# Changes to a nanobody against the Cerberus CTCK domain

The starting design was a 118-residue nanobody (VHH) modelled against the strands of the CTCK domain of Xenopus tropicalis Cerberus. All structures and binding effects here were inferred by computation, not measured.

Target sequence: CKTLPFTQNIVHENCDRMVIQNNLCFGKCISLHVPNQQDRRNTCAHCLPSKFTLNHLALNCTGSNNVVKVVMMVEECACEAHKNN

Starting design: QVQLVESGGGLVRPGGSLRLSCAASGSIFYLALMGWYRQAPGKQRELVARILMGSTIKYADSVKGRFTISRDNAKNAVYLQMNSLKPEDTAVYYCNAATMFDLTQEYWGQGTQVTVSS

In silico complex, binder last:
């Protein structure tokens, strides 16, 4: 489970396209397995963002309107075995 | 395109409980933001609870301590456990979500009615 770099296109009607570099979470996660008790079917881990920031992007648009997009910028990925509250 | 379907609404007496569920389909890998909003007749839609990646939670002050949001990232599902319900909680409850790629592009469910009445 690790970051996979990718180029992200930010588009909005009547605005210039903006191109940024970001990461996806990619890779296998080992299922929890307790010997002699349970099969892997009982628990699945998912490769998810574990560290991230929110990036506020101001687009250059026609007219007087400011368009701001918010993008999650992934910094680290980890295997998550269960949901949080 | 992301599609959201709510369930679990209904009629309940004051002090009762309901559990709302919302399932997402048609999404890419995962949803970064999921939440619940509500709209009573003649009022603006208001935030009830939201959760970012399962770790950062925000509640409206009027529901703190009574409602609990949770999510299942594997199923792209979000839940709202509503306890100690009051007549003022009566509203249509909407599921809301956004992907990591644009948190300003919000997706909405059709809503589920919650009625708290004696």
């Amino acid at each position: 489970c690790k970051t996979l770099p990718f180029t992200q296109n930010i588009v909005h009607e009547n605005c210039d396209r903006m191109v940024i570099q970001n990461n996806l979470c990619f890779g296998k996660c080992i299922s929890l397995h307790v010997p002699n008790q349970q099969d892997r079917r009982n628990t699945c881990a998912h490769c998810l963002p574990s560290k991230f920031t929110l990036n506020h992007l101001a687009l250059n648009c026609t007219g007087s309107n400011n368009v701001v997009k918010v993008v999650m910028m992934v910094e680290e990925c980890a295997c998550e075995a269960h949901k949080n509250n | 395109q992301v599609q959201l379907v709510e369930s679990g609404g209904g009629l309940v007496r004051p002090g009762g409980s309901l559990r709302l569920s919302c399932a997402a389909s048609g999404s890419i890998f995962y949803l970064a933001l999921m939440g619940w909003y509500r709209q009573a007749p003649g009022k603006q839609r208001e935030l009830v609870a939201r959760i970012l990646m399962g770790s950062t939670i925000k509640y409206a002050d009027s529901v703190k301590g009574r409602f609990t949001i949770s999510r299942d990232n594997a199923k792209n599902a979000v839940y709202l456990q509503m306890n100690s319900l009051k007549p003022e909680d009566t509203a249509v409850y909407y599921c809301n979500a956004a992907t990591m790629f644009d948190l300003t592009q919000e997706y909405w469910g059709q809503g589920t009615q919650v009625t708290v009445s004696s």

Numbering is sequential along each chain, not by an antibody scheme. In CDR3, binder M100 and L103 formed backbone-to-backbone hydrogen bonds with target M72 and V70, respectively. CDR1 and CDR2 covered a hydrophobic surface that included target L48, P49 and F52. This design served as the first lead.

## Trial 1: I51L, G54K, S55D, T104F

Binder T104 lay against target K69 and V70, and G54 grazed target N85, while I51 and S55 had no lasting contacts. Computed binding went down sharply. The variant could not be placed reliably, so the cause was unclear, though phenylalanine may have been too bulky beside the target strand.

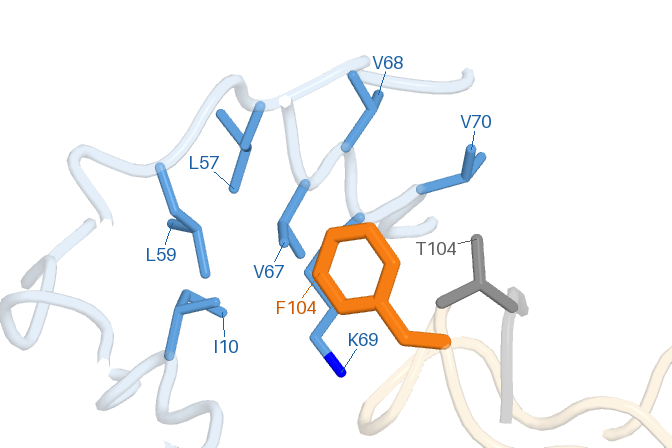
T104F overlaid on the lead's pose, with the old side chain gray, the new one orange and target residues, including K69 and V70, blue. Dashes in these pictures mark polar contacts in a single prediction; only those that persist from model to model count as bonds in the text.

## Trial 2: Y30L, G54S, I57V, T104L

Binder Y30 rested on target L48 and P49, and T104 on target K69 and V70; G54 was peripheral and I57 off the interface. The variant was a far poorer predicted binder. No dependable pose emerged, and either losing the aromatic ring or enlarging residue 104 could have contributed.

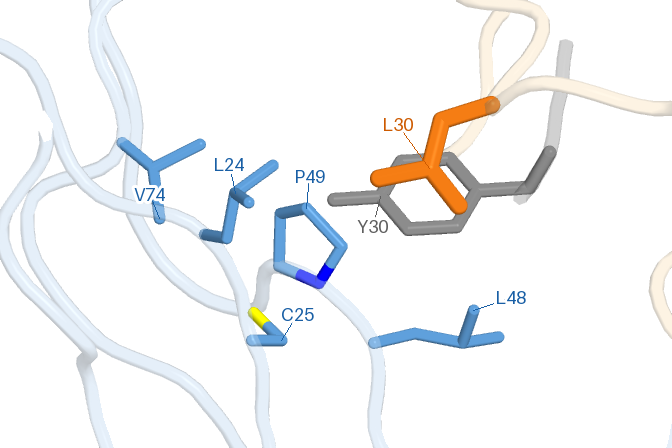
Y30L overlaid on the lead's pose near target L24, L48 and P49.

## Trial 3: S55L, T104I

Of these binder residues, only T104 had steadily touched the target, at K69 and V70. The pair was strongly disfavored by the calculation, and the binding mode became uncertain. Isoleucine keeps threonine's branching but is larger and lacks its hydroxyl, so size or polarity may have mattered.

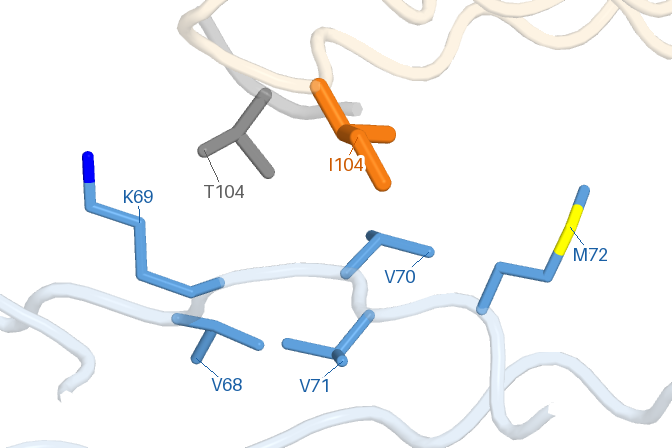
T104I beside target K69, V70 and V71.

## Trial 4: Y30S, I51T, F101L, T104L

Binder F101 sat on target F6 and L24, Y30 on target L48 and P49, and T104 on target K69 and V70. I51 had no target partner. The changes were expected to reduce affinity greatly. They left no credible pose, perhaps because removing two rings sacrificed too much hydrophobic packing.

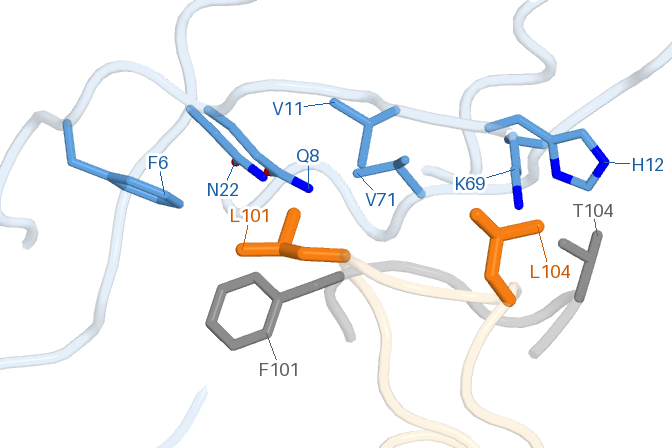
T104L and F101L superimposed on the lead's pose, with target F6, Q8 and K69.

## Trial 5: F29Y, L52T, I57P, M100F

Binder M100 contacted target L24, M72 and V74, F29 met target L24, and L52 met target F52 and M72; I57 had no steady contact. This design was far inferior by the score. Its placement was unresolved, but a rigid ring at 100, a shorter side chain at 52 or proline's backbone constraint might each have spoiled the fit.

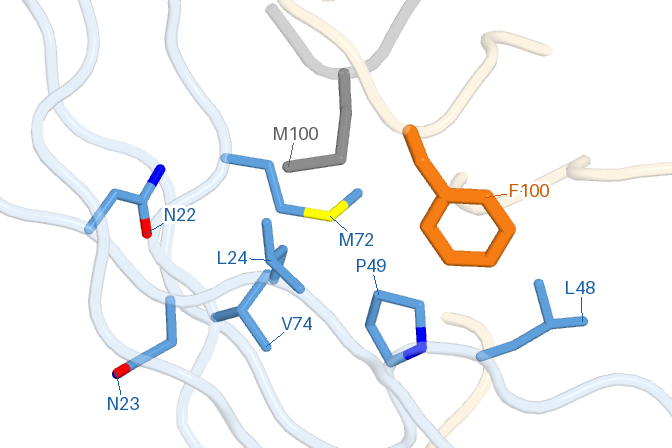
M100F among target L24, M72 and V74.

## Trial 6: I51K, T104I

Binder I51 lay outside the interface, whereas T104 touched target K69 and V70. Computed binding fell steeply, with no trustworthy pose. A second loss involving T104I cast more suspicion on that change, although a charge at 51 could also have disturbed the nanobody's fold.

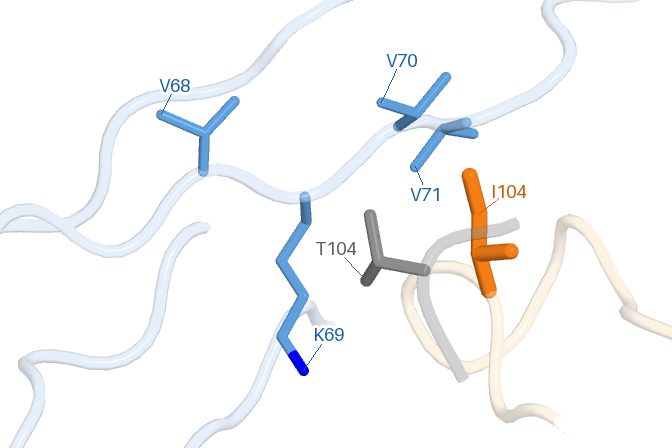
T104I laid onto the lead's pose along target V68 to V71.

## Trial 7: F29L, M53Y, M100L, T104W

Binder F29 and M100 shared target L24, M53 covered target P49, F52 and M72, and T104 adjoined target K69 and V70. The calculation heavily disfavored the variant. New contacts could not be assigned, but the large rings at 53 and 104 plausibly crowded the interface.

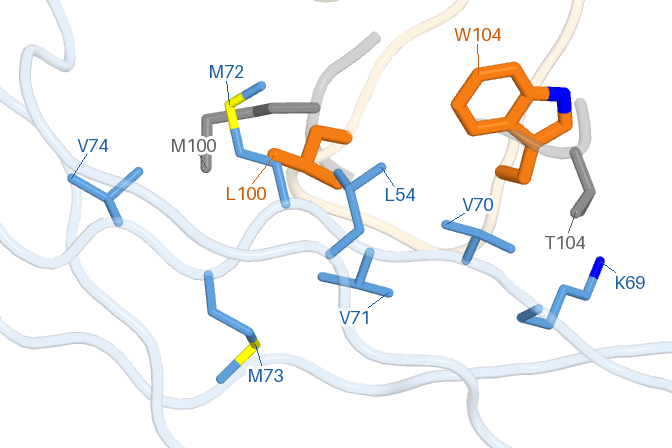
T104W and M100L overlaid on the lead's pose, with target K69, V70 and M72.

## Trial 8: L52Y, D102R

Binder L52 leaned on target F52 and M72, and D102 formed a salt bridge with target K69. The result was a much poorer predicted binder that lacked a reliable pose. Reversing the charge at 102 probably turned attraction into repulsion, though the tyrosine's effect could not be separated.

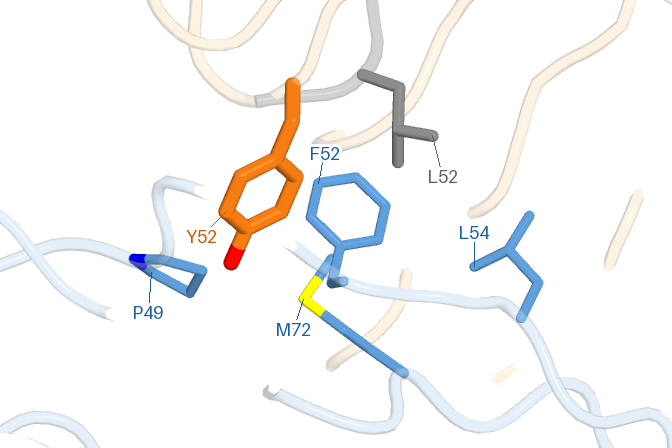
L52Y near target F52, L54 and M72.

## Trial 9: G54L, S55Q, F101M, T104V

Binder F101 engaged target F6 and L24, and T104 target K69 and V70; G54 and S55 made little or no contact. Predicted affinity dropped greatly, and no convincing complex formed. Valine is close to threonine in size, so any harm at 104 would suggest lost polarity, but losing the ring at 101 was another candidate.

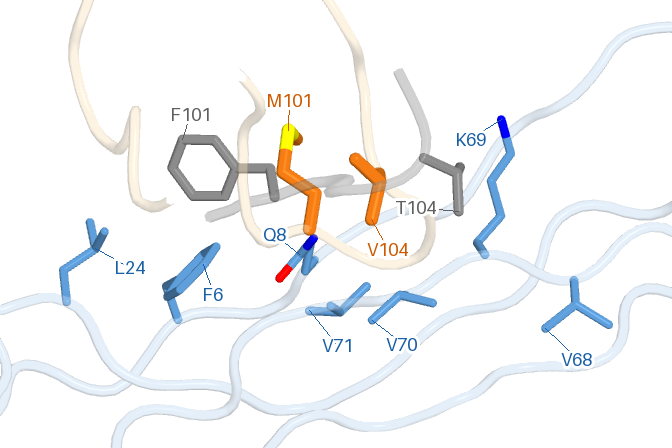
T104V and F101M superimposed on the lead's pose, with target F6, L24, K69 and V70.

## Trial 10: F101Y, D102P

Besides its ring contacts, binder F101 made a backbone hydrogen bond to target Q8, while D102 paired with target K69. The variant was markedly inferior by the score. It had no settled pose; proline removed the negative charge and may also have distorted CDR3.

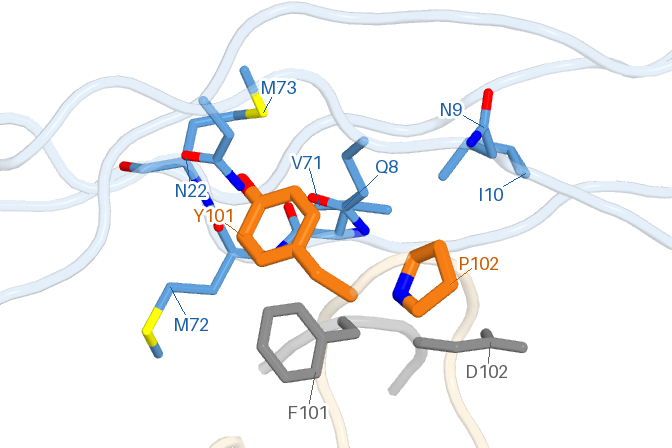
F101Y and D102P laid onto the lead's pose near target Q8, V71 and M72.

## Trial 11: Y30F, M100Q

Binder Y30 had covered target L48 and P49, and M100 target L24, M72 and V74. The variant was a better predicted binder and became the current lead, carrying both changes forward.

F30 retained target L48, and Q100 kept the backbone hydrogen bond and packing with target M72. Binder L103 gained target L54, but F29 lost target L24, and A32 and L52 lost target M72. These mostly reduced contacts did not explain the gain, and neither change was tested alone.

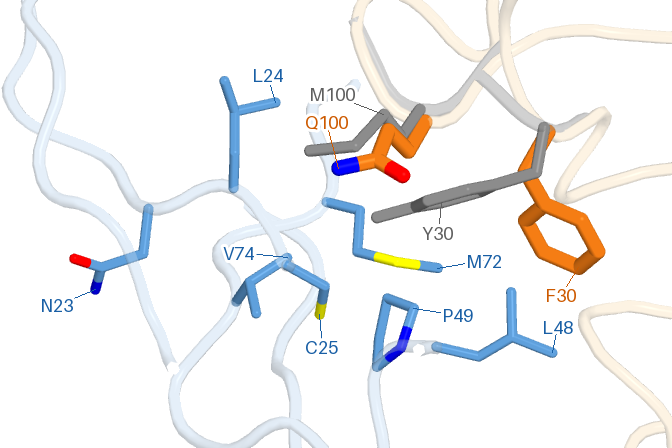
M100Q and Y30F with target L24, L48, P49 and M72.

## Trial 12: L52I, G54R, T56D, E106F

In the current lead, binder L52 touched target F52 and L54, while G54, T56 and E106 had no steady partners. Computed binding went up, and all four changes entered the current lead.

Binder R54 formed a salt bridge with target E80, although it also approached the like-charged target K83. I52 stayed on target F52, D56 brushed target L54, and F106 made no lasting contact. Binder A32 regained target M72, A74 shifted from target H46 to H82, and L103 lost target L54. The salt bridge was a plausible source of the gain, but its effect was not isolated.

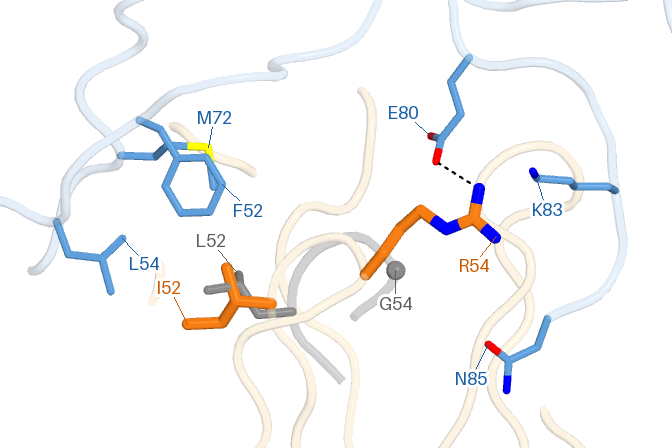
L52I and G54R with target F52, E80 and K83.

## Trial 13: I28T, Q105E

Neither binder I28 nor Q105 had a steady target contact. Computed binding was essentially unchanged, and the current lead stayed. The new residues also remained off the interface, which probably explained the tolerance, although binder A74 recovered target H46.

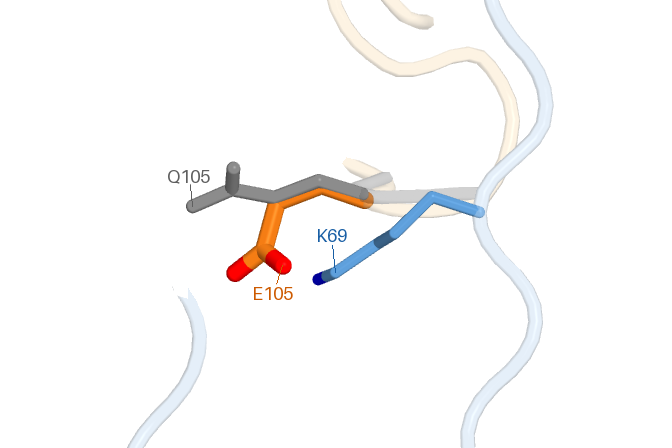
Q105E shown with target K69.

## Trial 14: R54P, D56S, Q100I, F101Y

Binder R54 paired with target E80, D56 skimmed target L54, Q100 held target M72, and F101 met target F6, Q8 and L24. These changes were expected to reduce affinity severely. No reliable pose remained. Losing the salt bridge may have hurt, as may the added hydroxyl of F101Y, a change shared with trial 10.

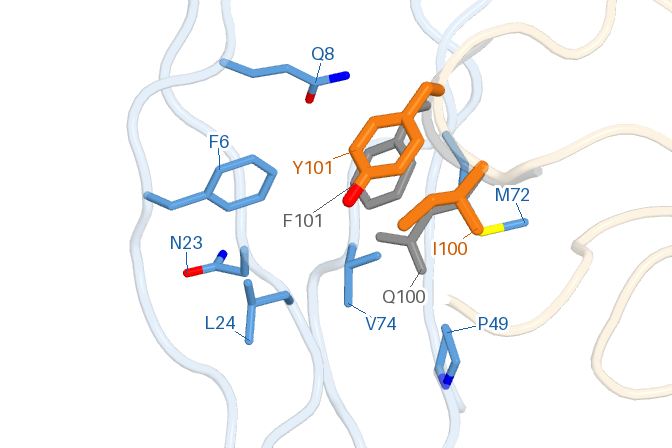
F101Y and Q100I near target F6, Q8, L24 and M72.

## Trial 15: F101S, L103Y

Binder F101 nestled against target F6 and L24, and L103 against target V70 and V71. The calculation strongly disfavored the pair and could not position the variant confidently. Serine likely left a hydrophobic patch uncovered, while tyrosine may have disrupted backbone pairing with target V70.

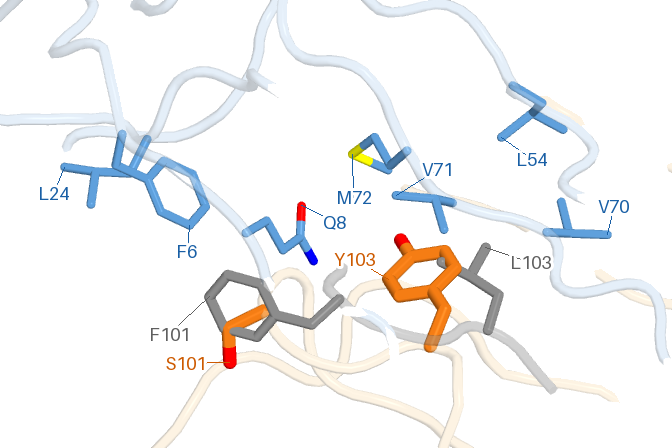
L103Y and F101S with target F6, L24, V70 and V71.

## Trial 16: F30Y, A32L

Binder F30 contacted target L48, and A32 target M72. The variant was a far poorer predicted binder, with no dependable placement. Because the starting design had accommodated tyrosine at 30, crowding by leucine at 32 seemed the likelier cause.

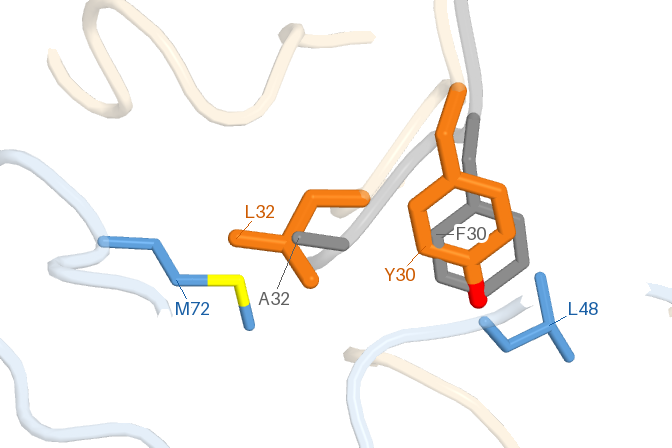
F30Y and A32L beside target L48 and M72.

## The final design

The best design came from trial 12 and carried Y30F, L52I, G54R, T56D, M100Q and E106F. It was a better predicted binder than the start, and its interface was modelled with moderate confidence.

Final sequence: QVQLVESGGGLVRPGGSLRLSCAASGSIFFLALMGWYRQAPGKQRELVARIIMRSDIKYADSVKGRFTISRDNAKNAVYLQMNSLKPEDTAVYYCNAATQFDLTQFYWGQGTQVTVSS

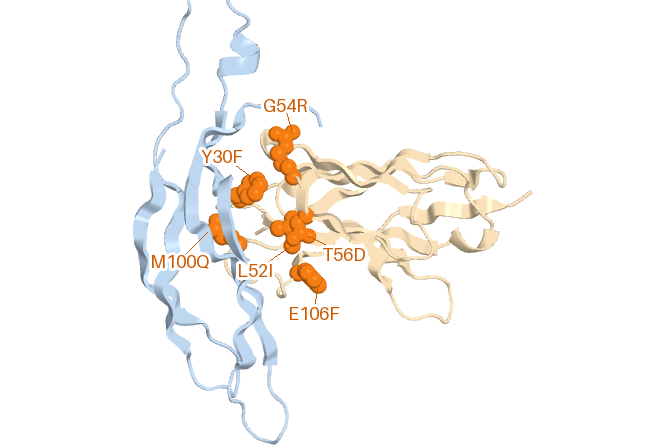
The whole final complex, with the target pale blue, the binder pale orange and side chains that differ from the start as orange spheres.

## What the predictions favored

Changes always came in groups, so preferences at single positions are inferences. The predictions favored a CDR3 whose backbone paired with target M72 and V70 through binder Q100 and L103. Alongside these, they favored phenylalanine at 101 against target F6 and L24, an acid at 102 facing target K69, and small, polar threonine at 104.

Outside CDR3, the favored binder covered target L48, P49, F52 and M72 with aromatic F30, small A32 and hydrophobic I52 and M53. Positively charged R54 and hydrogen-bonding N73 engaged target E80.

Every variant with a hydrophobic replacement for binder T104, or any replacement for F101 or D102, was strongly disfavored. The predictions also argued for avoiding phenylalanine, leucine or isoleucine at 100 and, on thinner evidence, extra bulk at 32 or 103.